# Nanobody mutations at the surface of a Clostridium Cache domain-containing protein

The target was a Cache domain-containing protein from Clostridium: MADKSGNGLNSGGQTVNISDRDYFKTAMSGTSTVSSPLTDKTTKKTLMTYSAPIKNNDQIVWVLSFARDAKEVSDKISTITFRKTVKTCLIDGNGTTIGHYDYKRVQEGENVIEIAKTNTELSELAKNFEKMKAGENGYGEYKFNGDKRVISYYSIPELNCSVGLMG

The starting nanobody, numbered sequentially along its chain, was: QVQLQESGGGLVQAGGSLRLSCAASGSILRFYLMGWYRQAPGKQRELVAHSYSYRSPEYADSVKGRFTISRDNAKNTVYLQMNSLKPEDTAVYYCNAKEYNPYGKNEDYWGQGTQVTVSS

This is the structural model for those sequences.
């Protein structure tokens, strides 16, 4: 994950600048990209770097970049703090949380759409999660405990998942 | 303020059965997760069973096939049916409930615990 100047963290938690990398430059131009997959013959891991712009009011404010690894994905998205109060989540095509600041939610297979079937205070939030599950990009409003809030979301169709930024 | 009250613990012979109850002070529909944990003297608290509002129950390997978790929404109660009890099941059993929080960590509620003792 990197800001618009290319400053971000690598998987070891070290600060890096990626402003010179092709996938960052492509994302800053408004185009999502997928790097070529490589399988490390020693570790057997297959890593594909997905890069996509994250917009606020039609301005690119972040570049989402990650390799597919369930634990590493959760660790990476937990570092996204655009406006200190924003919380980030990643859901799959079934609405199941696969990345979250609170990793227990990933371990528990949390699904806001399903929880809302018995907890009606989550109905408006779940409607936004339905749009994320359907692959939409945008933002929406919801009420929770009387408070009006906003969620911004962006689909990553190559991974059959969506990023939510909850403020 | 949610309160969870366990009951149904006690002394039972090996091979016997007990049913634990956890009564909530309000509707359990607000909890996406309710469960039972246990802690034997000198040991860490461990998961026994989880009841999710949206998926099948989950059990520790040591209790699979012997214990069953269930909910009664009308009574705002979750149950743990414990069959074929063994001395190693001896512990304090705690009820746990979790509520979704979109802005931080999910809310976590615990009961005071009920003692289960399985004699040889």
């Amino acid at each position: 994950m990197a800001d618009k100047s290319g400053n971000g963290l690598n998987s070891g938690g070290q600060t890096v600048n990626i402003s010179d990398r092709d996938y960052f430059k492509t994302a800053m131009s408004g185009t999502s990209t997928v790097s070529s997959p490589l399988t490390d013959k020693t570790t057997k891991k297959t890593l594909m770097t997905y890069s996509a712009p994250i917009k606020n009011n039609d301005q690119i404010v972040w570049v989402l970049s990650f390799a597919r690894d369930a634990k590493e994905v959760s660790d990476k998205i937990s570092t996204i703090t655009f406006r200190k109060t924003v919380k980030t989540c990643l859901i799959d095509g079934n609405g199941t949380t696969i990345g979250h600041y609170d990793y227990k939610r990933v371990q528990e297979g949390e699904n806001v759409i399903e929880i809302a079937k018995t907890n009606t205070e989550l109905s408006e939030l779940a409607k936004n999660f339905e749009k994320m599950k359907a692959g939409e990009n945008g933002y929406g409003e919801y009420k929770f405990n009387g408070d009006k809030r906003v969620i911004s979301y962006y689909s990553i169709p190559e991974l059959n998942c969506s990023v939510g930024l909850m403020g | 303020q949610v309160q969870l009250q366990e009951s149904g613990g006690g002394l039972v012979q090996a091979g016997g059965s007990l049913r634990l109850s956890c009564a909530a002070s309000g509707s359990i529909l607000r909890f996406y997760l309710m469960g039972w944990y246990r802690q034997a003297p000198g040991k860490q608290r461990e998961l026994v069973a989880h009841s999710y509002s949206y998926r099948s129950p989950e059990y520790a390997d040591s209790v699979k096939g012997r214990f069953t978790i269930s909910r009664d929404n009308a009574k705002n109660t979750v149950y743990l049916q414990m069959n074929s009890l063994k001395p190693e099941d001896t512990a304090v059993y705690y009820c746990n409930a979790k509520e979704y929080n979109p802005y931080g960590k999910n809310e976590d509620y615990w009961g005071q615990g009920t003692q289960v003792t399985v004699s040889s």

Binding was never measured; every structure and effect described here came from a structure prediction model.

## Contacts made by CDR2 and CDR3

The first mutant combined Tyr54 to Gln in the binder's CDR2 with Pro102 to Asn in CDR3. Tyr54 had hydrogen-bonded to the backbone of target Glu108 and lain against Gly109, Glu110, Glu114 and Ile115, while Pro102 had rested on target Phe144. The pair was predicted to be severely damaging, and the starting design remained the incumbent. The mutant could not be placed reliably on the target. Replacing rings with flexible amides may have cost both packing and rigidity, but neither mutation could be blamed individually.

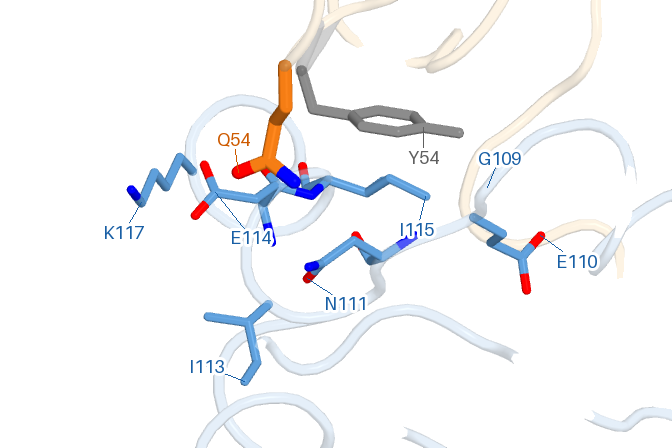
Tyr54 to Gln, laid onto the earlier design's pose near Gly109, Glu110, Glu114 and Ile115, with the old side chain gray, the new one orange and target residues blue. Only one of the repeated predictions is pictured each time, with dashes for its possible hydrogen bonds; only those that persist from model to model count as bonds in the text.

Asn106 to Trp altered a CDR3 residue that had hydrogen-bonded to target Arg105 and Glu110. This mutation was predicted to be severely damaging and was discarded. No dependable binding arrangement emerged. An amide can both donate and accept hydrogen bonds, which suits oppositely charged neighbours, and the bulky indole probably could not take over that role.

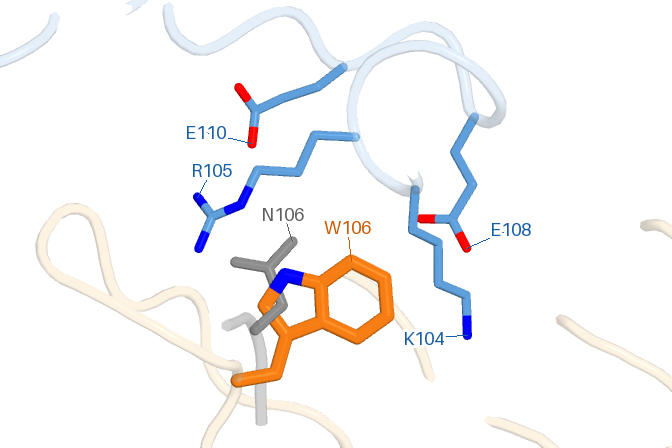
Asn106 to Trp beside target Lys104, Arg105, Glu108 and Glu110.

Also in CDR3, Asn101 to Val replaced a residue whose backbone had bonded to target Arg105. It was predicted to be advantageous, and the mutant became the incumbent. Val101 kept the backbone bond and met target Phe144. Binder Tyr100 now reached Ile115, and Pro102 reached Leu125 and Tyr142, although Tyr103 lost Tyr142. A branched, nonpolar side chain may have helped seat the loop against this hydrophobic surface.

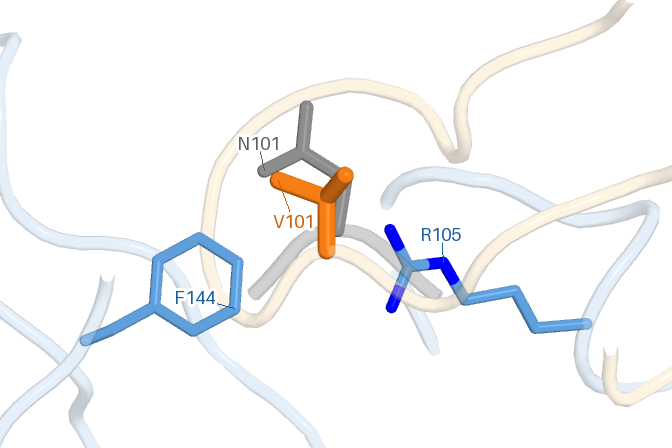
Asn101 to Val with target Arg105 and Phe144.

## The surface around the target's Glu108 and Glu110

In CDR1, Arg30 to Gln changed a side chain that had only grazed target Asn119. The exchange was predicted to be tolerated, with no real gain, so the incumbent stood. Gln30 made the same marginal contact, suggesting that the positive charge contributed little here.

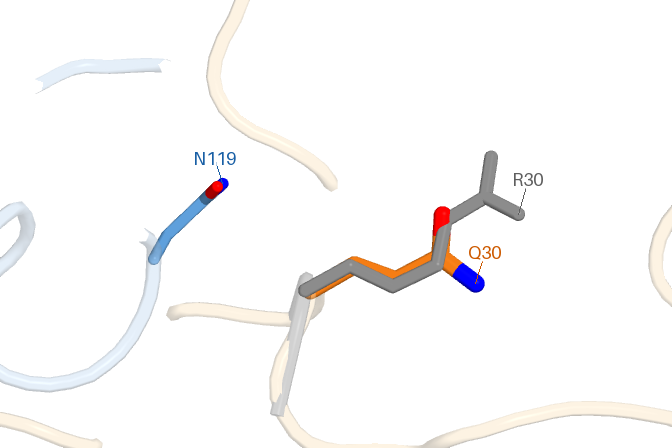
Arg30 to Gln near target Asn119.

Tyr54 to Phe removed the hydroxyl from the CDR2 ring that had covered target Gly109, Glu110, Glu114 and Ile115 and bonded to the Glu108 backbone. The model predicted it to be tolerated but neutral, and Tyr54 stayed. Phe54 lost the hydrogen bond and the Glu114 contact, yet lay against Glu108, Gly109, Glu110 and Ile115. The ring therefore seemed to matter more than its hydroxyl.

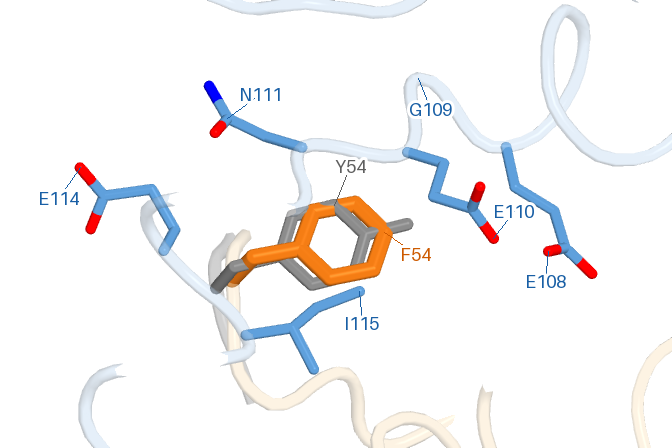
Tyr54 to Phe among target Glu108, Gly109, Glu110, Glu114 and Ile115.

Asn106 to Trp was then made in the Val101 background, where the asparagine still linked target Arg105 and Glu110. Here too it was predicted to be severely damaging and was dropped. The mutant again had no credible placement, so the valine had evidently not made room for tryptophan.

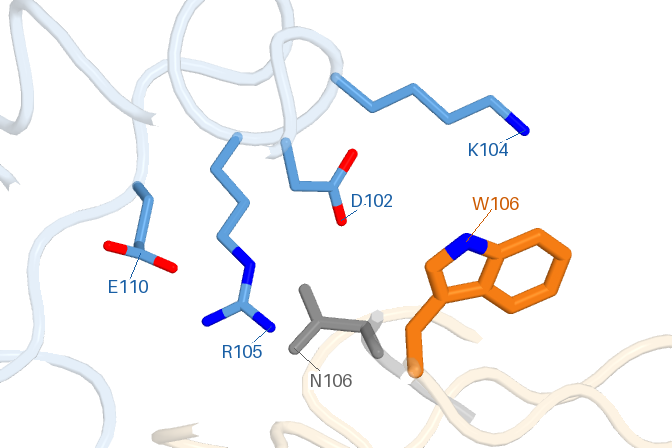
Asn106 to Trp with target Asp102, Lys104, Arg105 and Glu110.

Asn106 to Tyr put a different aromatic residue in place of the same link between target Arg105 and Glu110. The prediction was plainly damaging, though less so than for tryptophan, and Asn106 was retained. Tyr106 merely brushed target Asp102, Lys104 and Arg105. Its hydroxyl probably lay too far from the backbone to reproduce the asparagine's bonds.

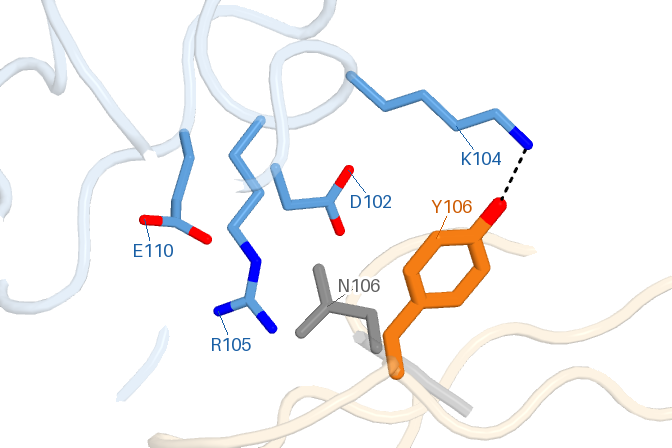
Asn106 to Tyr with target Asp102, Lys104, Arg105 and Glu110.

The next mutant carried Tyr32 to Phe in CDR1 and Tyr52 to Phe in CDR2. Tyr32 had hydrogen-bonded to target Glu108 and touched Ile115, and Tyr52 had leaned on Glu108. Together the mutations were predicted to be tolerated, leaving the incumbent in place. Phe32 kept Ile115 but lost the hydrogen bond, and Phe52 scarcely reached Glu108. Both hydroxyls appeared dispensable, perhaps because other binder residues still engaged that glutamate.

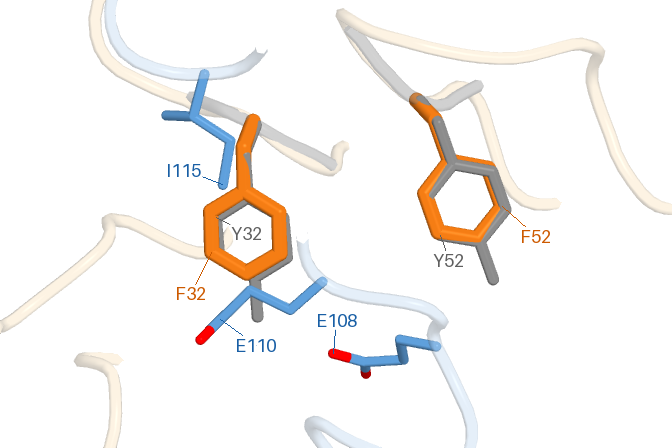
Tyr32 to Phe and Tyr52 to Phe around target Glu108, Glu110 and Ile115.

## CDR3 and the target's hydrophobic patch

Tyr100 to Leu changed a CDR3 ring that had contacted target Glu110, Val112, Ile115, Leu122 and Leu125. Leucine was predicted to be advantageous, and this mutant took over as the incumbent. Leu100 touched only Glu110 and Leu122, but binder Pro102 gained Leu122 and Tyr32 settled against Glu108. A smaller, wholly nonpolar side chain may have let its neighbours approach more closely, so that fit counted for more than reach.

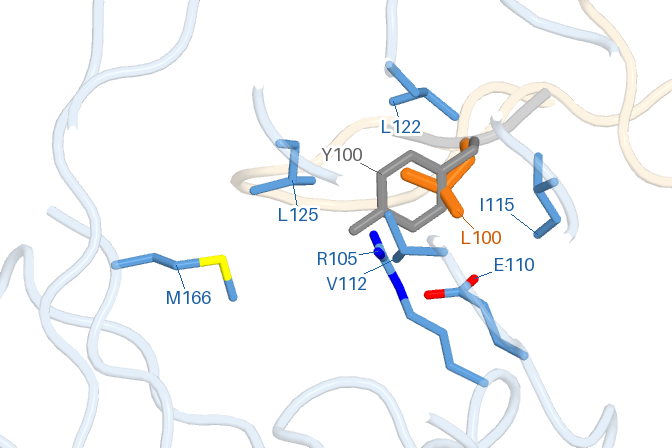
Tyr100 to Leu among target Glu110, Val112, Ile115, Leu122 and Leu125.

Leu100 to Arg introduced a positive charge where the leucine had met target Glu110 and Leu122. It was predicted to be severely damaging, and the leucine stayed. The model found no convincing way to dock the mutant. Although Glu110 offered an opposite charge, the surroundings were largely hydrophobic, and burying a guanidinium group there was probably too costly.

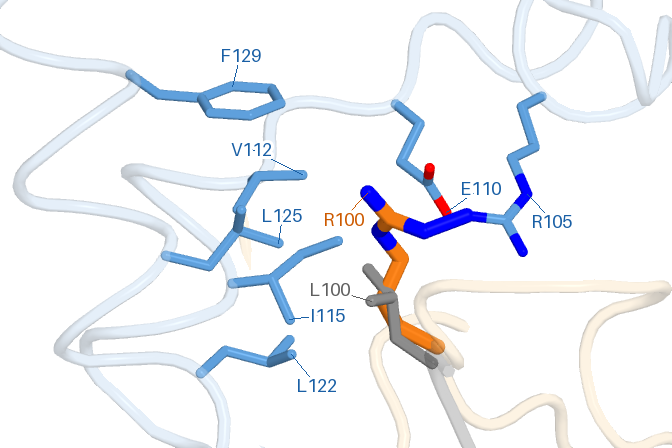
Leu100 to Arg near target Glu110, Val112, Ile115, Leu122 and Leu125.

Leu100 to Val was next combined with Val101 to Asn. The leucine had contacted target Glu110 and Leu122, and the backbone of Val101 had bonded to Arg105. This combination was predicted to be severely damaging and was rejected. Val100 touched Ile115 and Leu122, and Asn101 preserved the backbone bond. Binder Pro102, however, lost Leu122 and Tyr142, while Tyr103 picked up Phe144. Undoing the earlier gain at position 101 plausibly contributed, but the effect of the shorter residue at 100 was not isolated.

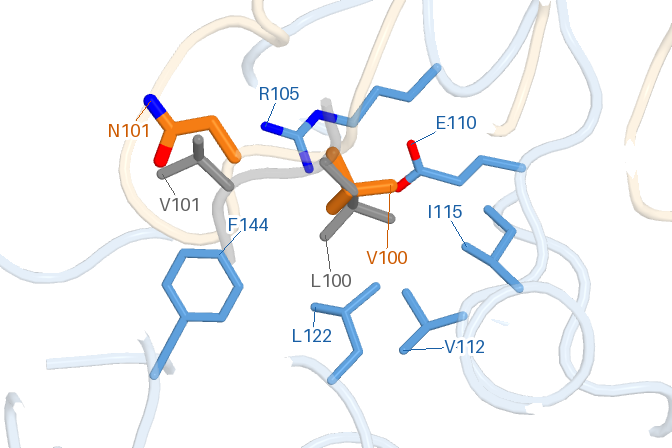
Leu100 to Val and Val101 to Asn with target Arg105, Glu110, Ile115, Leu122 and Phe144.

Asn106 to Asp kept the shape of the residue bonded to target Arg105 and Glu110 while making it negative. A plainly damaging effect was predicted, and the incumbent was unchanged. Asp106 formed a salt bridge with Arg105 but sat close to the like charge of Glu110, and binder Tyr32 lost its packing against Glu108. Repulsion presumably outweighed the new attraction. With the aromatic mutants, this suggested that the site needed a side chain both small and neutral.

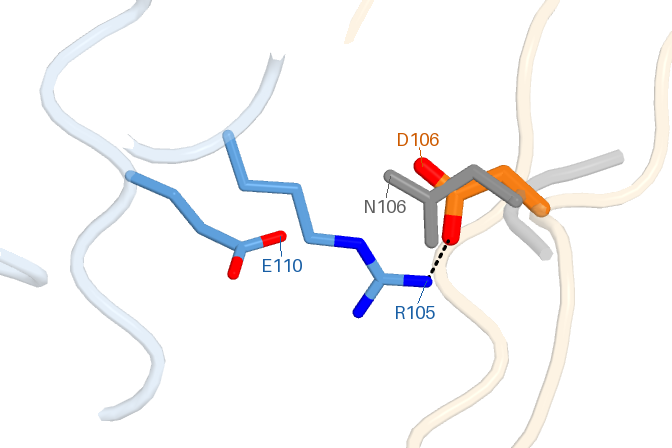
Asn106 to Asp with target Arg105 and Glu110.

Pro102 to Phe enlarged a CDR3 residue that had nestled among target Leu122, Leu125, Tyr142 and Phe144. The mutation was predicted to be severely damaging, so proline was kept. Phe102 contacted Val112, Leu125, Phe129, Tyr142, Ile151 and Met166, and its backbone bonded to the target's Tyr101. It gave up Leu122 and Phe144, however, and binder Leu29 lost target Thr118. The added hydrophobic contacts did not explain the result; the larger ring may have displaced the binder, or the loop may have needed proline's rigidity.

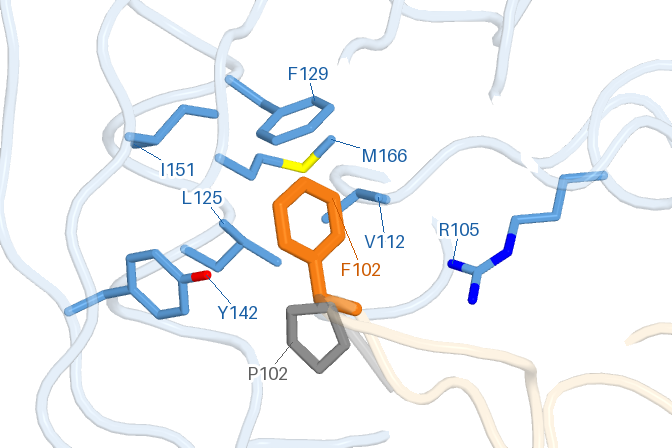
Pro102 to Phe among target Val112, Leu125, Phe129, Tyr142, Ile151 and Met166.

## Polar contacts flanking the patch

In CDR2, Ser53 to Asp was paired with Tyr54 to Arg. The serine had lightly touched target Ile115 and Thr118, and the tyrosine had bonded to the Glu108 backbone while covering Gly109, Glu110 and Ile115. The pair was predicted to be plainly damaging and was not adopted. Asp53 hydrogen-bonded to Thr118, and Arg54 formed a salt bridge with Glu114 but pressed against the positive Lys117. That repulsion and the loss of ring packing were plausible causes, though a cost from the aspartate could not be excluded.

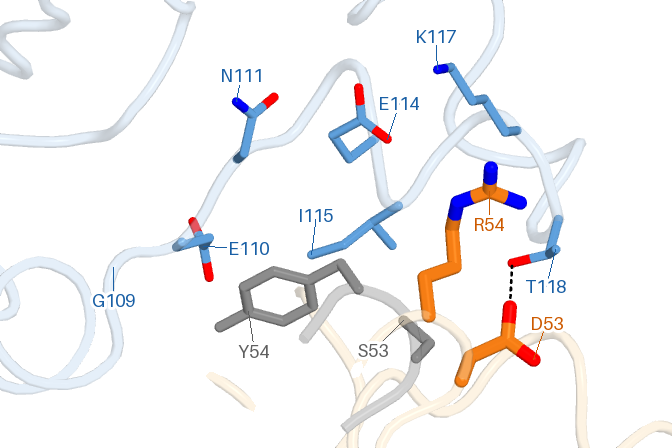
Ser53 to Asp and Tyr54 to Arg near target Glu110, Glu114, Ile115, Lys117 and Thr118.

Another mutant joined Tyr32 to Phe with Tyr103 to Leu in CDR3. Tyr32 had bonded to target Glu108 and rested against it and Ile115. Tyr103 had bonded to the backbone of target Thr85 and contacted Thr85, Lys87, Arg149, Met166 and Gly167. These mutations were predicted to be tolerated, without displacing the incumbent. Both hydrogen bonds disappeared, but Phe32 kept its packing, Leu103 retained every partner except Thr85, and binder Leu100 gained Ile115. Nonpolar bulk seemed largely sufficient at these positions, at least in combination.

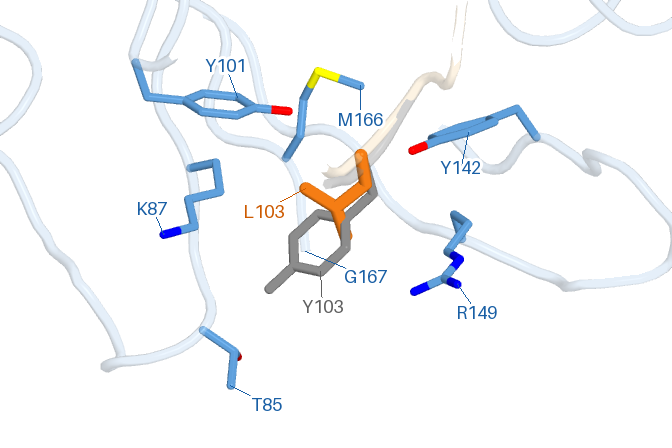
Tyr103 to Leu with target Thr85, Lys87, Arg149, Met166 and Gly167.

Tyr32 to Arg placed a charge where the ring had lain against target Glu108 and Ile115 and hydrogen-bonded to the former. It was predicted to be plainly damaging, and Tyr32 remained. Arg32 formed salt bridges with Glu108 and Glu110 and still touched Ile115, while the backbones of binder Leu29 and Pro102 gained bonds to target Thr118 and Tyr101, respectively. These apparently favorable contacts did not account for the loss. Since phenylalanine had been tolerated, the position may have depended on a flat, uncharged ring.

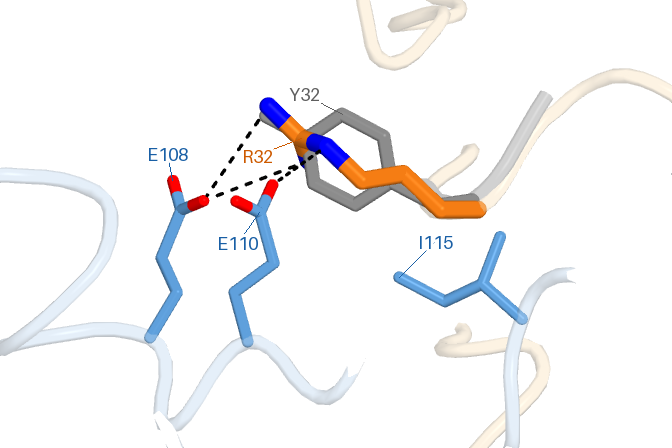
Arg32 replacing Tyr32 beside target Glu108, Glu110 and Ile115.

Arg30 to Lys and Leu33 to Arg were made together in CDR1. The backbone of Arg30 had by then formed a bond to target Asn119, and Leu33 had only skimmed Glu108. The double mutant was predicted to be advantageous and became the incumbent. Lys30 kept the backbone bond, and Arg33 made a salt bridge with Glu108. Binder Tyr52 gained a hydrogen bond to Glu108, and the Pro102 backbone gained one to target Tyr101, while Tyr32 lost its packing against Glu108. The salt bridge, added without sacrificing a ring, was a plausible source of the gain, but neither mutation was tested alone.

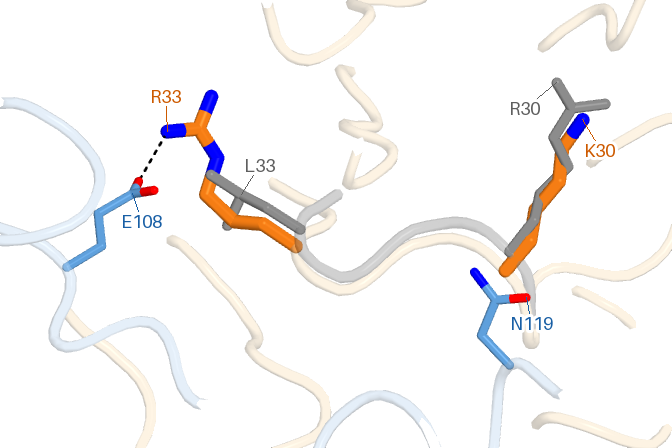
Arg30 to Lys and Leu33 to Arg with target Glu108 and Asn119.

Gly104 to Trp added a side chain to a CDR3 residue whose backbone had bonded to target Tyr101 and Arg105. The model predicted this to be plainly damaging, and glycine was retained. Trp104 preserved both bonds, but binder Tyr103 lost target Thr85 and Lys87 and met Phe144 instead. The added bulk, or the loss of glycine's conformational freedom, probably shifted the neighbouring residue.

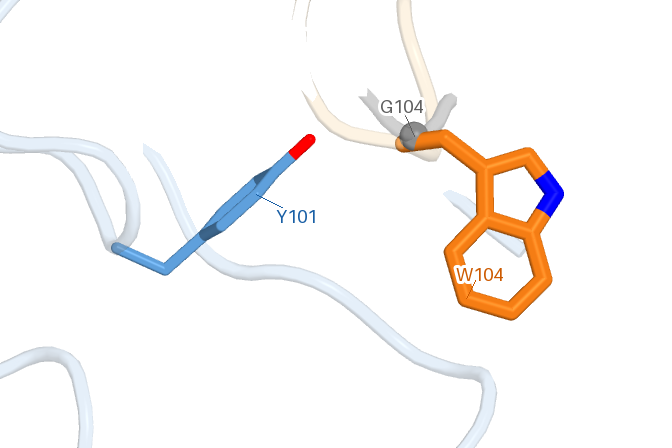
Gly104 to Trp beside target Tyr101.

## The interface as a whole

The best design carried Arg30 to Lys, Leu33 to Arg, Tyr100 to Leu and Asn101 to Val. Together these were predicted to be strongly advantageous over the start, and the interface was modelled with confidence.

Its sequence was: QVQLQESGGGLVQAGGSLRLSCAASGSILKFYRMGWYRQAPGKQRELVAHSYSYRSPEYADSVKGRFTISRDNAKNTVYLQMNSLKPEDTAVYYCNAKELVPYGKNEDYWGQGTQVTVSS

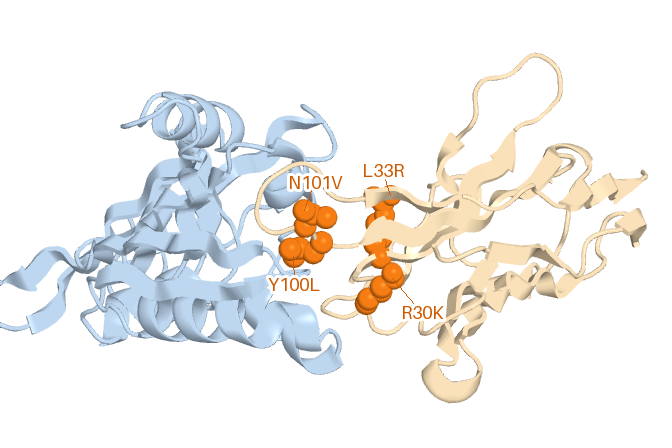
The final complex, with the target pale blue, the binder pale orange and the side chains that differ from the start as orange spheres.

The predictions favored a compact, nonpolar CDR3 against the target's Ile115, Leu122, Leu125, Tyr142 and Phe144, best supplied by binder Leu100, Val101 and Pro102. Position 103 accepted tyrosine or leucine against target Lys87, Arg149 and Met166. Glycine at 104 was preferred to tryptophan, and the small, neutral Asn106 outperformed every replacement tried between target Arg105 and Glu110.

Around target Glu108 and Ile115, the predictions favored aromatic rings at binder positions 32 and 54, with their hydroxyls optional. They also favored the design with Arg33 paired to Glu108, while position 30 appeared permissive. They argued against large aromatics at 102, 104 and 106, arginine at 32 or 100, aspartate at 106, and the pairing of Asp53 with Arg54. A new salt bridge or additional contacts did not reliably improve predicted binding when the mutation replaced a side chain that already fitted.